# Editing a minibinder against an AefR-like repressor

The starting design is a 66-residue minibinder built from four helices. Its target is the C-terminal region of an AefR-like transcriptional repressor from Methylobacterium, and at the outset it has no reliable placement on that surface. Every structure and change in binding described here is a computational prediction, not an experimental observation.

Target sequence: MLDKLSRFLLACSQDPGSATLTHYIVAQALQFPNLARLAYEEGWLGGVRAVAPLLEVMAARGQIAVDDVEIAADLFLNLVPGRSSKQALYGIQGDPEAQEKRCRAAVALFLAGVRPQRQGRPRRAGVPSQAEPT

Starting design: MSDIPDLSDLSPDQLRALARFAGGPQGAVVYFLDPDLDPKDIEVAKKAKEDPEKTFKQILEKFKKD

Here is the predicted structure of the unmutated complex.
Amino acid sequence: MLDKLSRFLLACSQDPGSATLTHYIVAQALQFPNLARLAYEEGWLGGVRAVAPLLEVMAARGQIAVDDVEIAADLFLNLVPGRSSKQALYGIQGDPEAQEKRCRAAVALFLAGVRPQRQGRPRRAGVPSQAEPT
Amino acid sequence: MSDIPDLSDLSPDQLRALARFAGGPQGAVVYFLDPDLDPKDIEVAKKAKEDPEKTFKQILEKFKKD
Repeated sequence: MLDKLSRFLLACSQDPGSATLTHYIVAQALQFPNLARLAYEEGWLGGVRAVAPLLEVMAARGQIAVDDVEIAADLFLNLVPGRSSKQALYGIQGDPEAQEKRCRAAVALFLAGVRPQRQGRPRRAGVPSQAEPT
Repeated sequence: MSDIPDLSDLSPDQLRALARFAGGPQGAVVYFLDPDLDPKDIEVAKKAKEDPEKTFKQILEKFKKD
């Protein structure tokens, strides 16, 4: 699921229409704070709140280990578009192969950072360790 | 020209859908993950990004009234 999500985020960061609209809103944010708040709350926080339940399910299944799923969702959503999102906001054509390489590296880095710790080996037979195994 | 609807007539749900696309990749992910989104709201947002300058001018007029 995170791999599909990362490819969607990369594709969105490469959409010039969306980037241009975001640019216009950011440029006017100080003059129109209600517009800025709506875009921030629906745009950014909406995304965090949509991803966080996915990460919570993964954590419950022992696929990841995180202390705060909303913070993890925030980090993932910031990390994966990365430079590609910045290039789009400046109107700079990025190299698609470099953008994809950075996207894969971002996912790999995120997964390494949220990998469940291997549970300690049982010291006594039959005593289960608490946790979601990997 | 594209058939961009008059943004002053957007419903609250349509305005939220547009704001999500305007939030860039982080906002657009809501449409990837939320199964309950109305396709009409998504179509409005897709049409709006085809002419972002016109879309933005209409949004500004809506918020100037507030």

Each mutant is made from the current lead, initially the starting design, and compared with it. All edits are to the binder.

## Mutant 1

Ala22Tyr, Pro52Phe, Ile59Tyr and Phe63Val are together predicted to weaken binding. Helix 1 gains an aromatic ring, while helix 4 gains two and loses one. Neither design docks convincingly, so contacts offer no explanation.

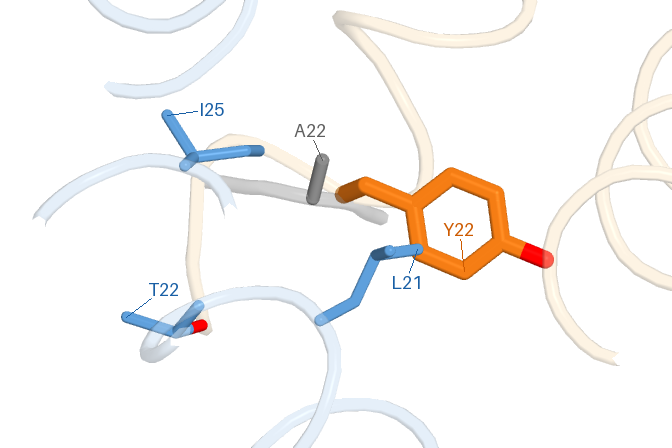
Ala22Tyr near target Leu21, Thr22 and Ile25, with the old side chain gray, the new one orange and target residues blue. Each close-up shows one of several predicted models, with close polar atoms joined by dashes; the text goes by what most predictions agree on, which may be fewer bonds.

## Mutant 2

Gln26His leaves predicted binding about the same. Exchanging an amide for an imidazole ring in helix 2 does not settle the binder's position, and the edit is not kept.

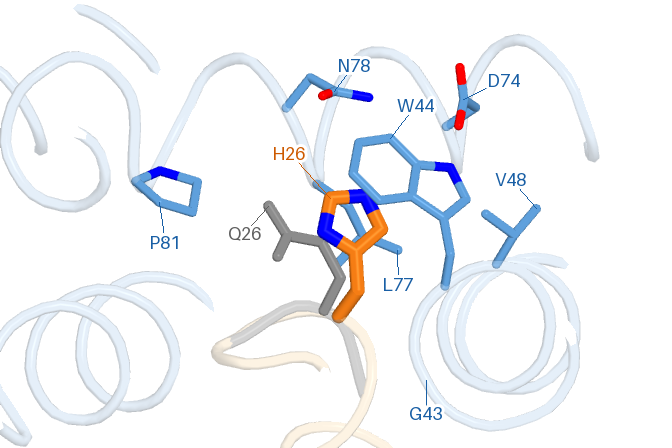
Gln26His with target Trp44, Leu77 and Asn78.

## Mutant 3

With Phe32Gly, Leu33Val and Phe63Asn, the modelled interaction gets weaker. All three remove hydrophobic bulk, and glycine may also loosen helix 2, but the placement is too uncertain to confirm either cause.

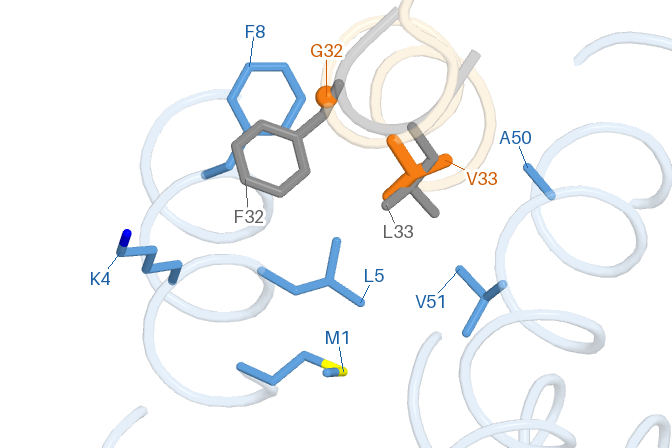
Leu33Val and Phe32Gly near target Leu5, Phe8 and Val51.

## Mutant 4

For Arg16Leu, Gly24Val and Ala28Val, the predicted effect is negative. Helix 1 loses a charge, and branched side chains enter helix 2 and the loop before it. Valine may restrict that loop, though there is still no dependable interface to inspect.

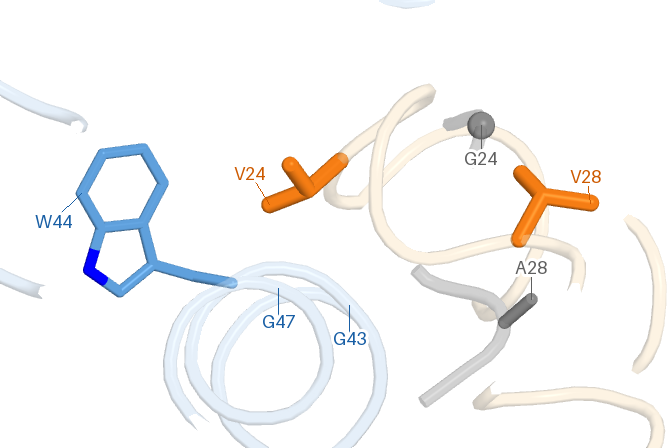
Ala28Val and Gly24Val near target Gly43, Trp44 and Gly47, with the old binder laid onto the new pose.

## Mutant 5

Arg20Asn, Gln26Trp, Gly27Lys and Phe32Glu weaken predicted binding. Helix 2 takes on a large ring and two charges, but with the docking unresolved, no single edit can be blamed.

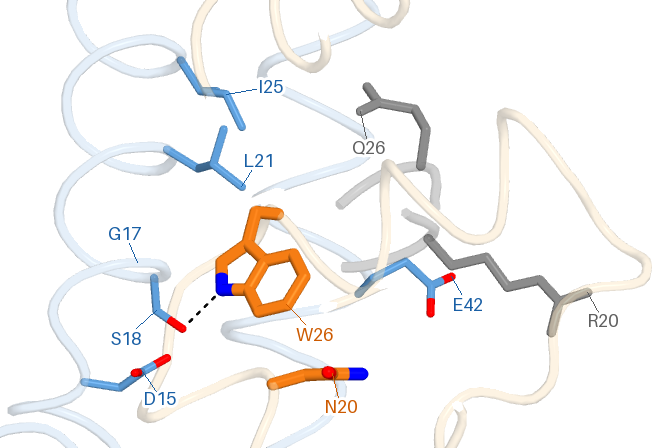
Gln26Trp and Arg20Asn near target Ser18, Leu21 and Glu42, with the old binder laid onto the new pose.

## Mutant 6

Asp66Gln has essentially no predicted effect. Neutralizing the last side chain leaves the binder's placement uncertain, and the starting design remains the current lead.

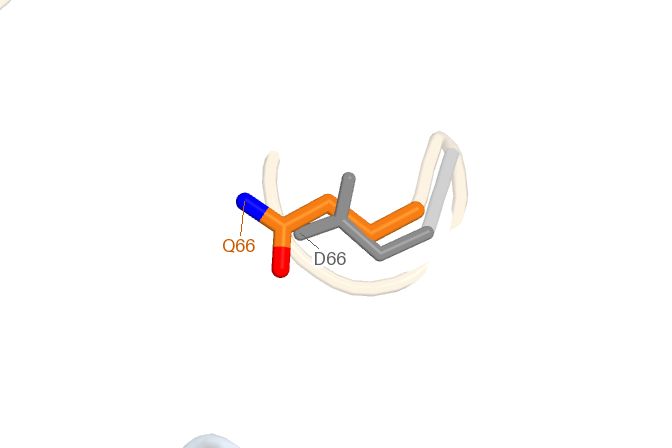
Asp66Gln, with no target residue close enough to draw.

## Mutant 7

After Phe56Met and Lys64Trp, the modelled interaction is about as strong as before. Helix 4 loses one ring and gains another without finding a definite site. Neither edit is kept.

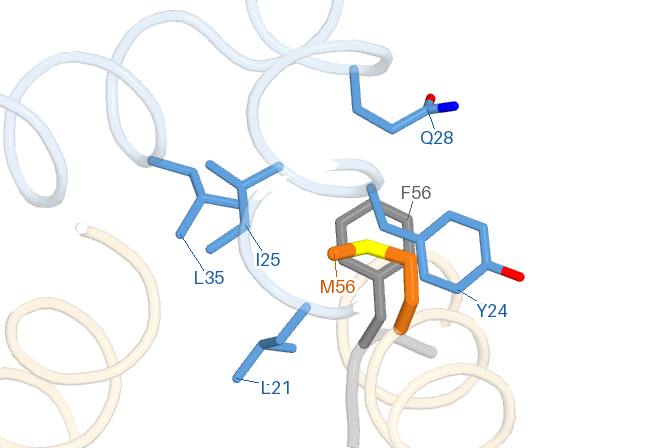
Phe56Met near target Tyr24, Ile25 and Gln28.

## Mutant 8

Gln26His and Glu53Tyr are predicted to strengthen binding. The binder now has a well-defined position. His26 rests against target Trp44, Leu77 and Asn78, and its backbone hydrogen-bonds to that of target Gly47. In helix 4, Tyr53 meets target Tyr24, plausibly a better partner for a ring than for a carboxylate.

Because Gln26His alone made little difference, Tyr53 appears to be needed, either on its own or in cooperation with the histidine. This mutant becomes the current lead.

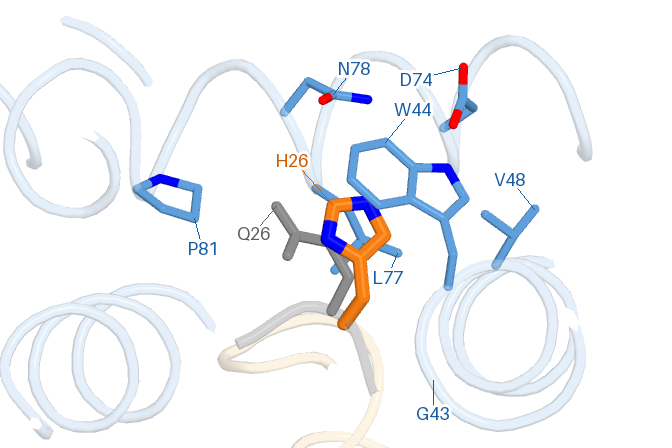
Gln26His among target Trp44, Leu77 and Asn78.

## Mutant 9

Pro25Ser and His26Leu make the modelled interaction weaker, and the binder's position becomes uncertain again. In the current lead, Pro25 nestles against target Leu9, Cys12, Ser13 and Pro81. Serine lacks its rigid, nonpolar ring, while leucine lacks histidine's flat shape and polar nitrogens. Either loss could unseat the start of helix 2.

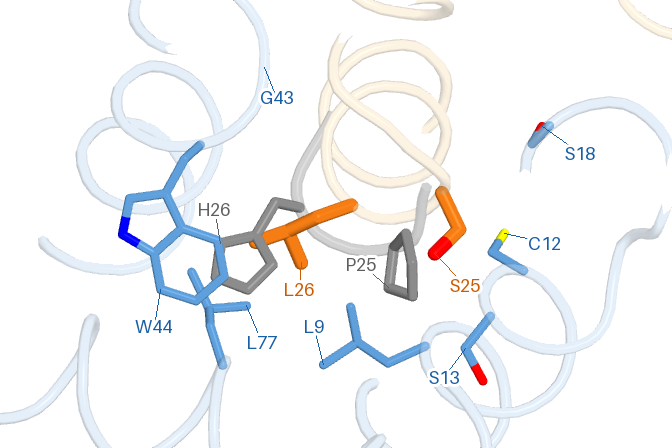
Pro25Ser and His26Leu near target Cys12, Ser13, Trp44 and Leu77.

## Mutant 10

The predicted effect of Arg16Tyr, Val29Ala, Val30Leu and Phe63Leu is negative, with no clear docking left. All four original residues touch the target: Arg16 at Glu42, Val29 at Phe8, Leu9, Gly47 and Val51, Val30 at Gly46, and Phe63 at Asn34 and Leu35. Shrinking Val29 may leave a hydrophobic gap, and enlarging Val30 may crowd the target helix.

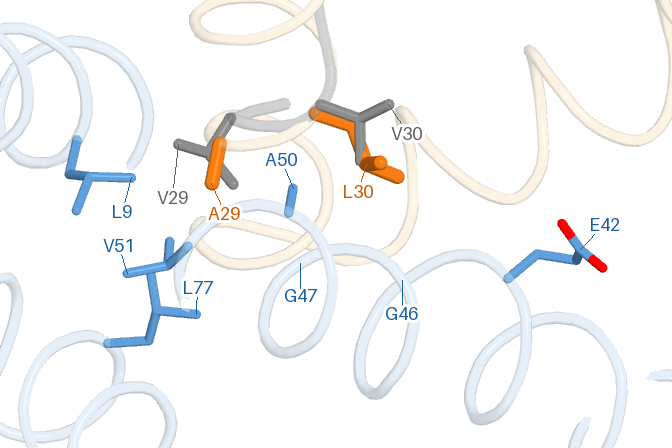
Val29Ala and Val30Leu near target Leu9, Gly46, Gly47 and Val51.

## Mutant 11

With Ala28Leu, Lys49Arg and Asp66Gln, the modelled interaction gets stronger. Leu28 keeps alanine's contact with target Cys12 but not with Phe8. In helix 3, Arg49 preserves lysine's salt bridge to target Asp15 while giving up its close packing there and at Gly17. Residue 66 makes no lasting contact either way.

Elsewhere, binder Phe21 settles onto target Gly17, Ser18 and Leu21, while binder Leu15, Pro25 and Val29 lose touch with target Leu38, Leu9 and Phe8, respectively. The gain may reflect this resettling. All three edits enter the current lead.

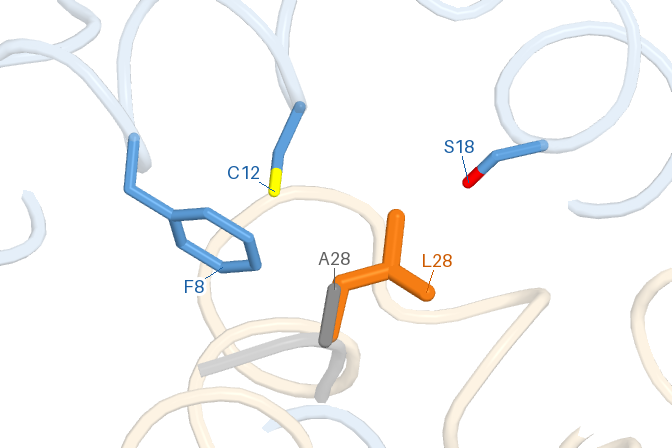
Ala28Leu beside target Phe8, Cys12 and Ser18.

## Mutant 12

His26Phe, Arg49Met and Ile59Phe are predicted to weaken binding sharply. Phe26 retains histidine's contacts and adds target Val48. Met49 touches target Gly17 and Leu21 but cannot form the salt bridge to Asp15. Residue 59 switches from target Leu21 to Leu35, and binder Phe21 and Pro52 also leave Leu21.

The lost charge pair is a plausible cause, as is the loss of histidine's polarity beside target Asn78. Added hydrophobic contact need not compensate for either.

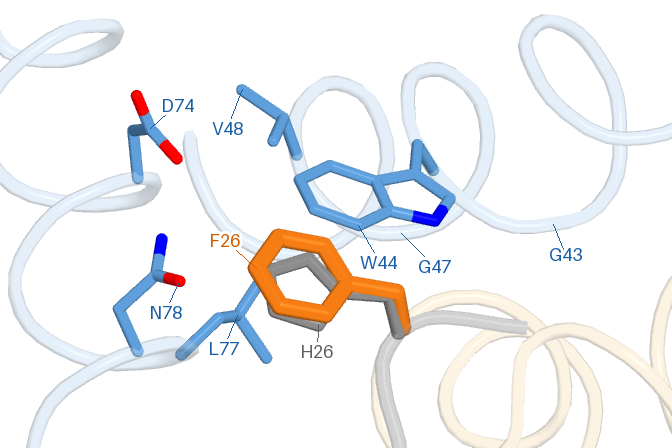
His26Phe among target Trp44, Val48, Leu77 and Asn78.

## Mutant 13

Ala19Asp, Ala22Gln, Phe56Leu and Phe63Leu have a strongly negative predicted effect, and the docking becomes unreliable. Ala19 lies against target Leu38 and Glu42, where aspartate would probably be repelled. Ala22 touches target Leu21 and hydrogen-bonds through its backbone to Thr22, perhaps leaving little room for glutamine. The leucines remove rings that cover target Tyr24, Ile25 and Gln28 (from Phe56) and Asn34 and Leu35 (from Phe63).

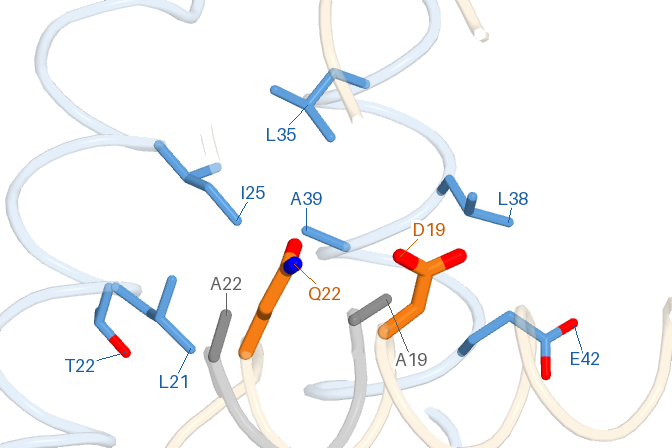
Ala22Gln and Ala19Asp near target Leu21, Thr22, Leu38 and Glu42.

## Mutant 14

Leu18Ile weakens predicted binding. Both side chains only graze target Leu21, so the direct contact explains little. Binder Arg49 draws closer to target Asp15, while Ile59 loses target Leu21. Isoleucine's branch next to the backbone may disturb how helix 1 fits within the binder.

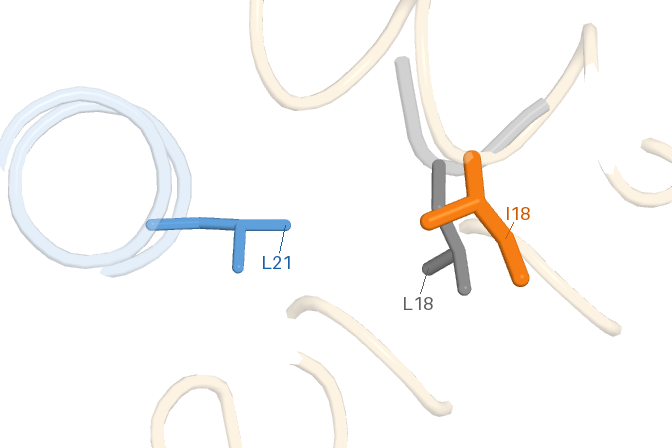
Leu18Ile beside target Leu21.

## Mutant 15

For Pro5Ser, the predicted effect is positive. Neither residue in this N-terminal loop holds a contact with the target, so any influence is presumably indirect. Binder Phe21, Pro25 and Val29 gain target Asp15, Leu9 and Leu77, respectively, while Pro52 leaves target Gly17 and Leu21, and Leu60 leaves target Gln28. These shifts do not clearly explain the gain. Ser5 joins the current lead.

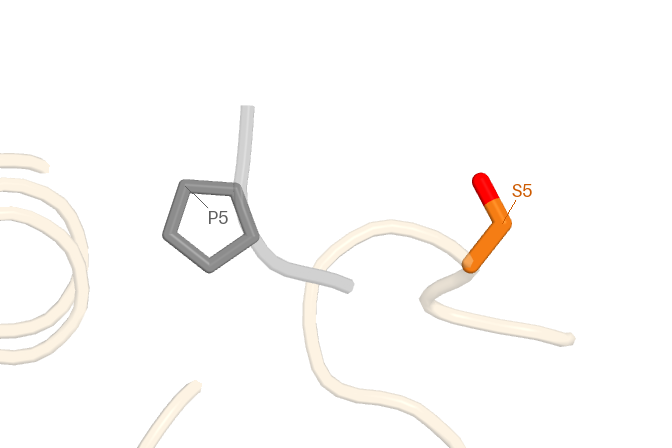
Pro5Ser, with the old binder laid onto the new pose and no target residue close enough to draw.

## Mutant 16

Ala19Leu, Phe21Val, Ala22Gly and Thr55Ala together strengthen the modelled interaction. Leu19 keeps target Leu38 and Glu42 and also reaches Ala39. Val21 gives up target Asp15 and Gly17 but still touches Ser18 and Leu21, retaining the backbone hydrogen bond to Ser18. Gly22 loses target Leu21 but keeps the backbone bond to Thr22. Ala55, like threonine, touches target Leu21.

Binder Leu15 regains target Leu38 and Pro52 regains target Gly17 and Leu21, although Arg20 loses its salt bridge to target Glu42. Smaller side chains around target Leu21 may allow a snugger fit while Leu19 fills spare room, but no edit is isolated. All four are carried forward.

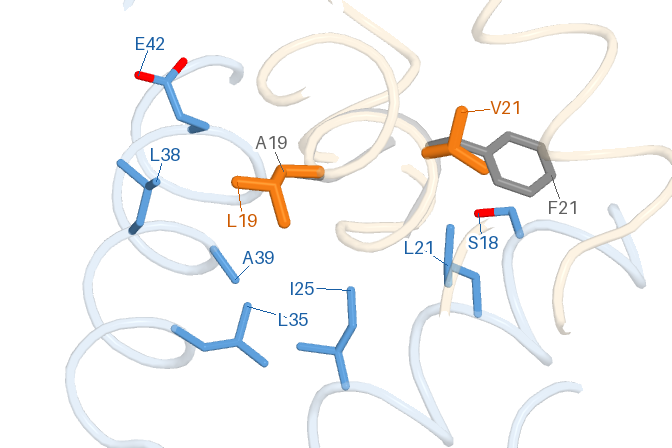
Ala19Leu and Phe21Val near target Ser18, Leu21, Leu38, Ala39 and Glu42.

## Mutant 17

With Gly24Thr, Pro52Thr, Phe56Val and Gln66Ser, the modelled interaction gets much weaker and the binder loses its defined position. Gly24 hydrogen-bonds through its backbone to target Thr22, in a loop shape that threonine may not allow. Pro52 covers target Gly17, Thr20 and Leu21, and valine is probably too short to replace Phe56 against target Tyr24, Ile25 and Gln28. Gln66 only brushes target Asn34, making it a less likely cause.

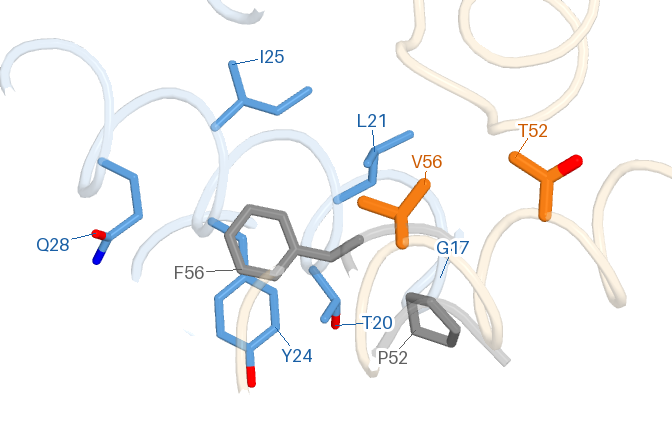
Phe56Val and Pro52Thr near target Thr20, Leu21, Tyr24 and Ile25.

## The resulting design

Mutant 16 is the best design overall, with a confidently modelled interface and far stronger predicted binding than the start. It carries Pro5Ser, Ala19Leu, Phe21Val, Ala22Gly, Gln26His, Ala28Leu, Lys49Arg, Glu53Tyr, Thr55Ala and Asp66Gln.

Final sequence: MSDISDLSDLSPDQLRALLRVGGGPHGLVVYFLDPDLDPKDIEVAKKAREDPYKAFKQILEKFKKQ

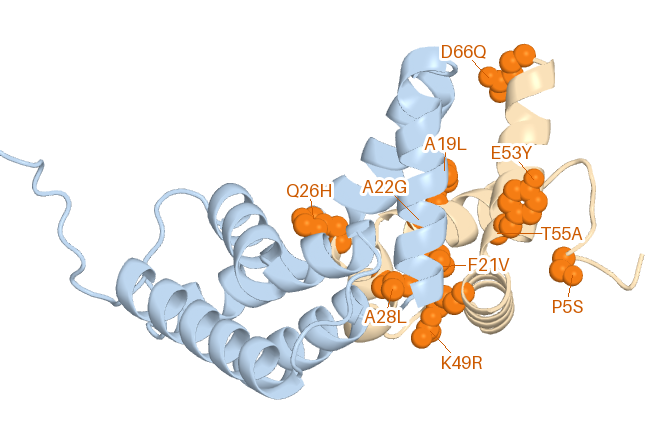
The whole final complex, with the target pale blue, the binder pale orange and side chains that differ from the start as orange spheres.

## What this target wants

The predictions favor a largely hydrophobic interface across binder helices 1, 2 and 4, held by a few polar links. Most edits came in groups, so individual preferences are inferences.

In helix 1, they favor leucines at 15 and 19 against target Leu38, and compact residues at 21 and 22 whose backbones bond to target Ser18 and Thr22. Glycine suits loop position 24.

In helix 2, they favor Pro25 and Leu28 at target Cys12, and His26 against target Trp44, Leu77 and Asn78. Gly27 makes a backbone bond to target Gly43, and hydrophobic residues at 29, 32 and 33 cover the patch formed by target Leu5, Phe8, Leu9 and Val51.

Position 49 appears to need a positive charge for target Asp15. In helix 4, the predictions favor Pro52 and Ala55 at target Leu21, aromatic rings at 53 and 56 by target Tyr24, and Ile59 and Phe63 at target Leu35.

They discourage an acid at 19, isoleucine at 18, bulk at 22, branched residues at 24 and purely hydrophobic replacements at 26 or 49. Shrinking Val29 or Phe63, or putting leucine or valine at 56, also accompanies weaker predicted binding.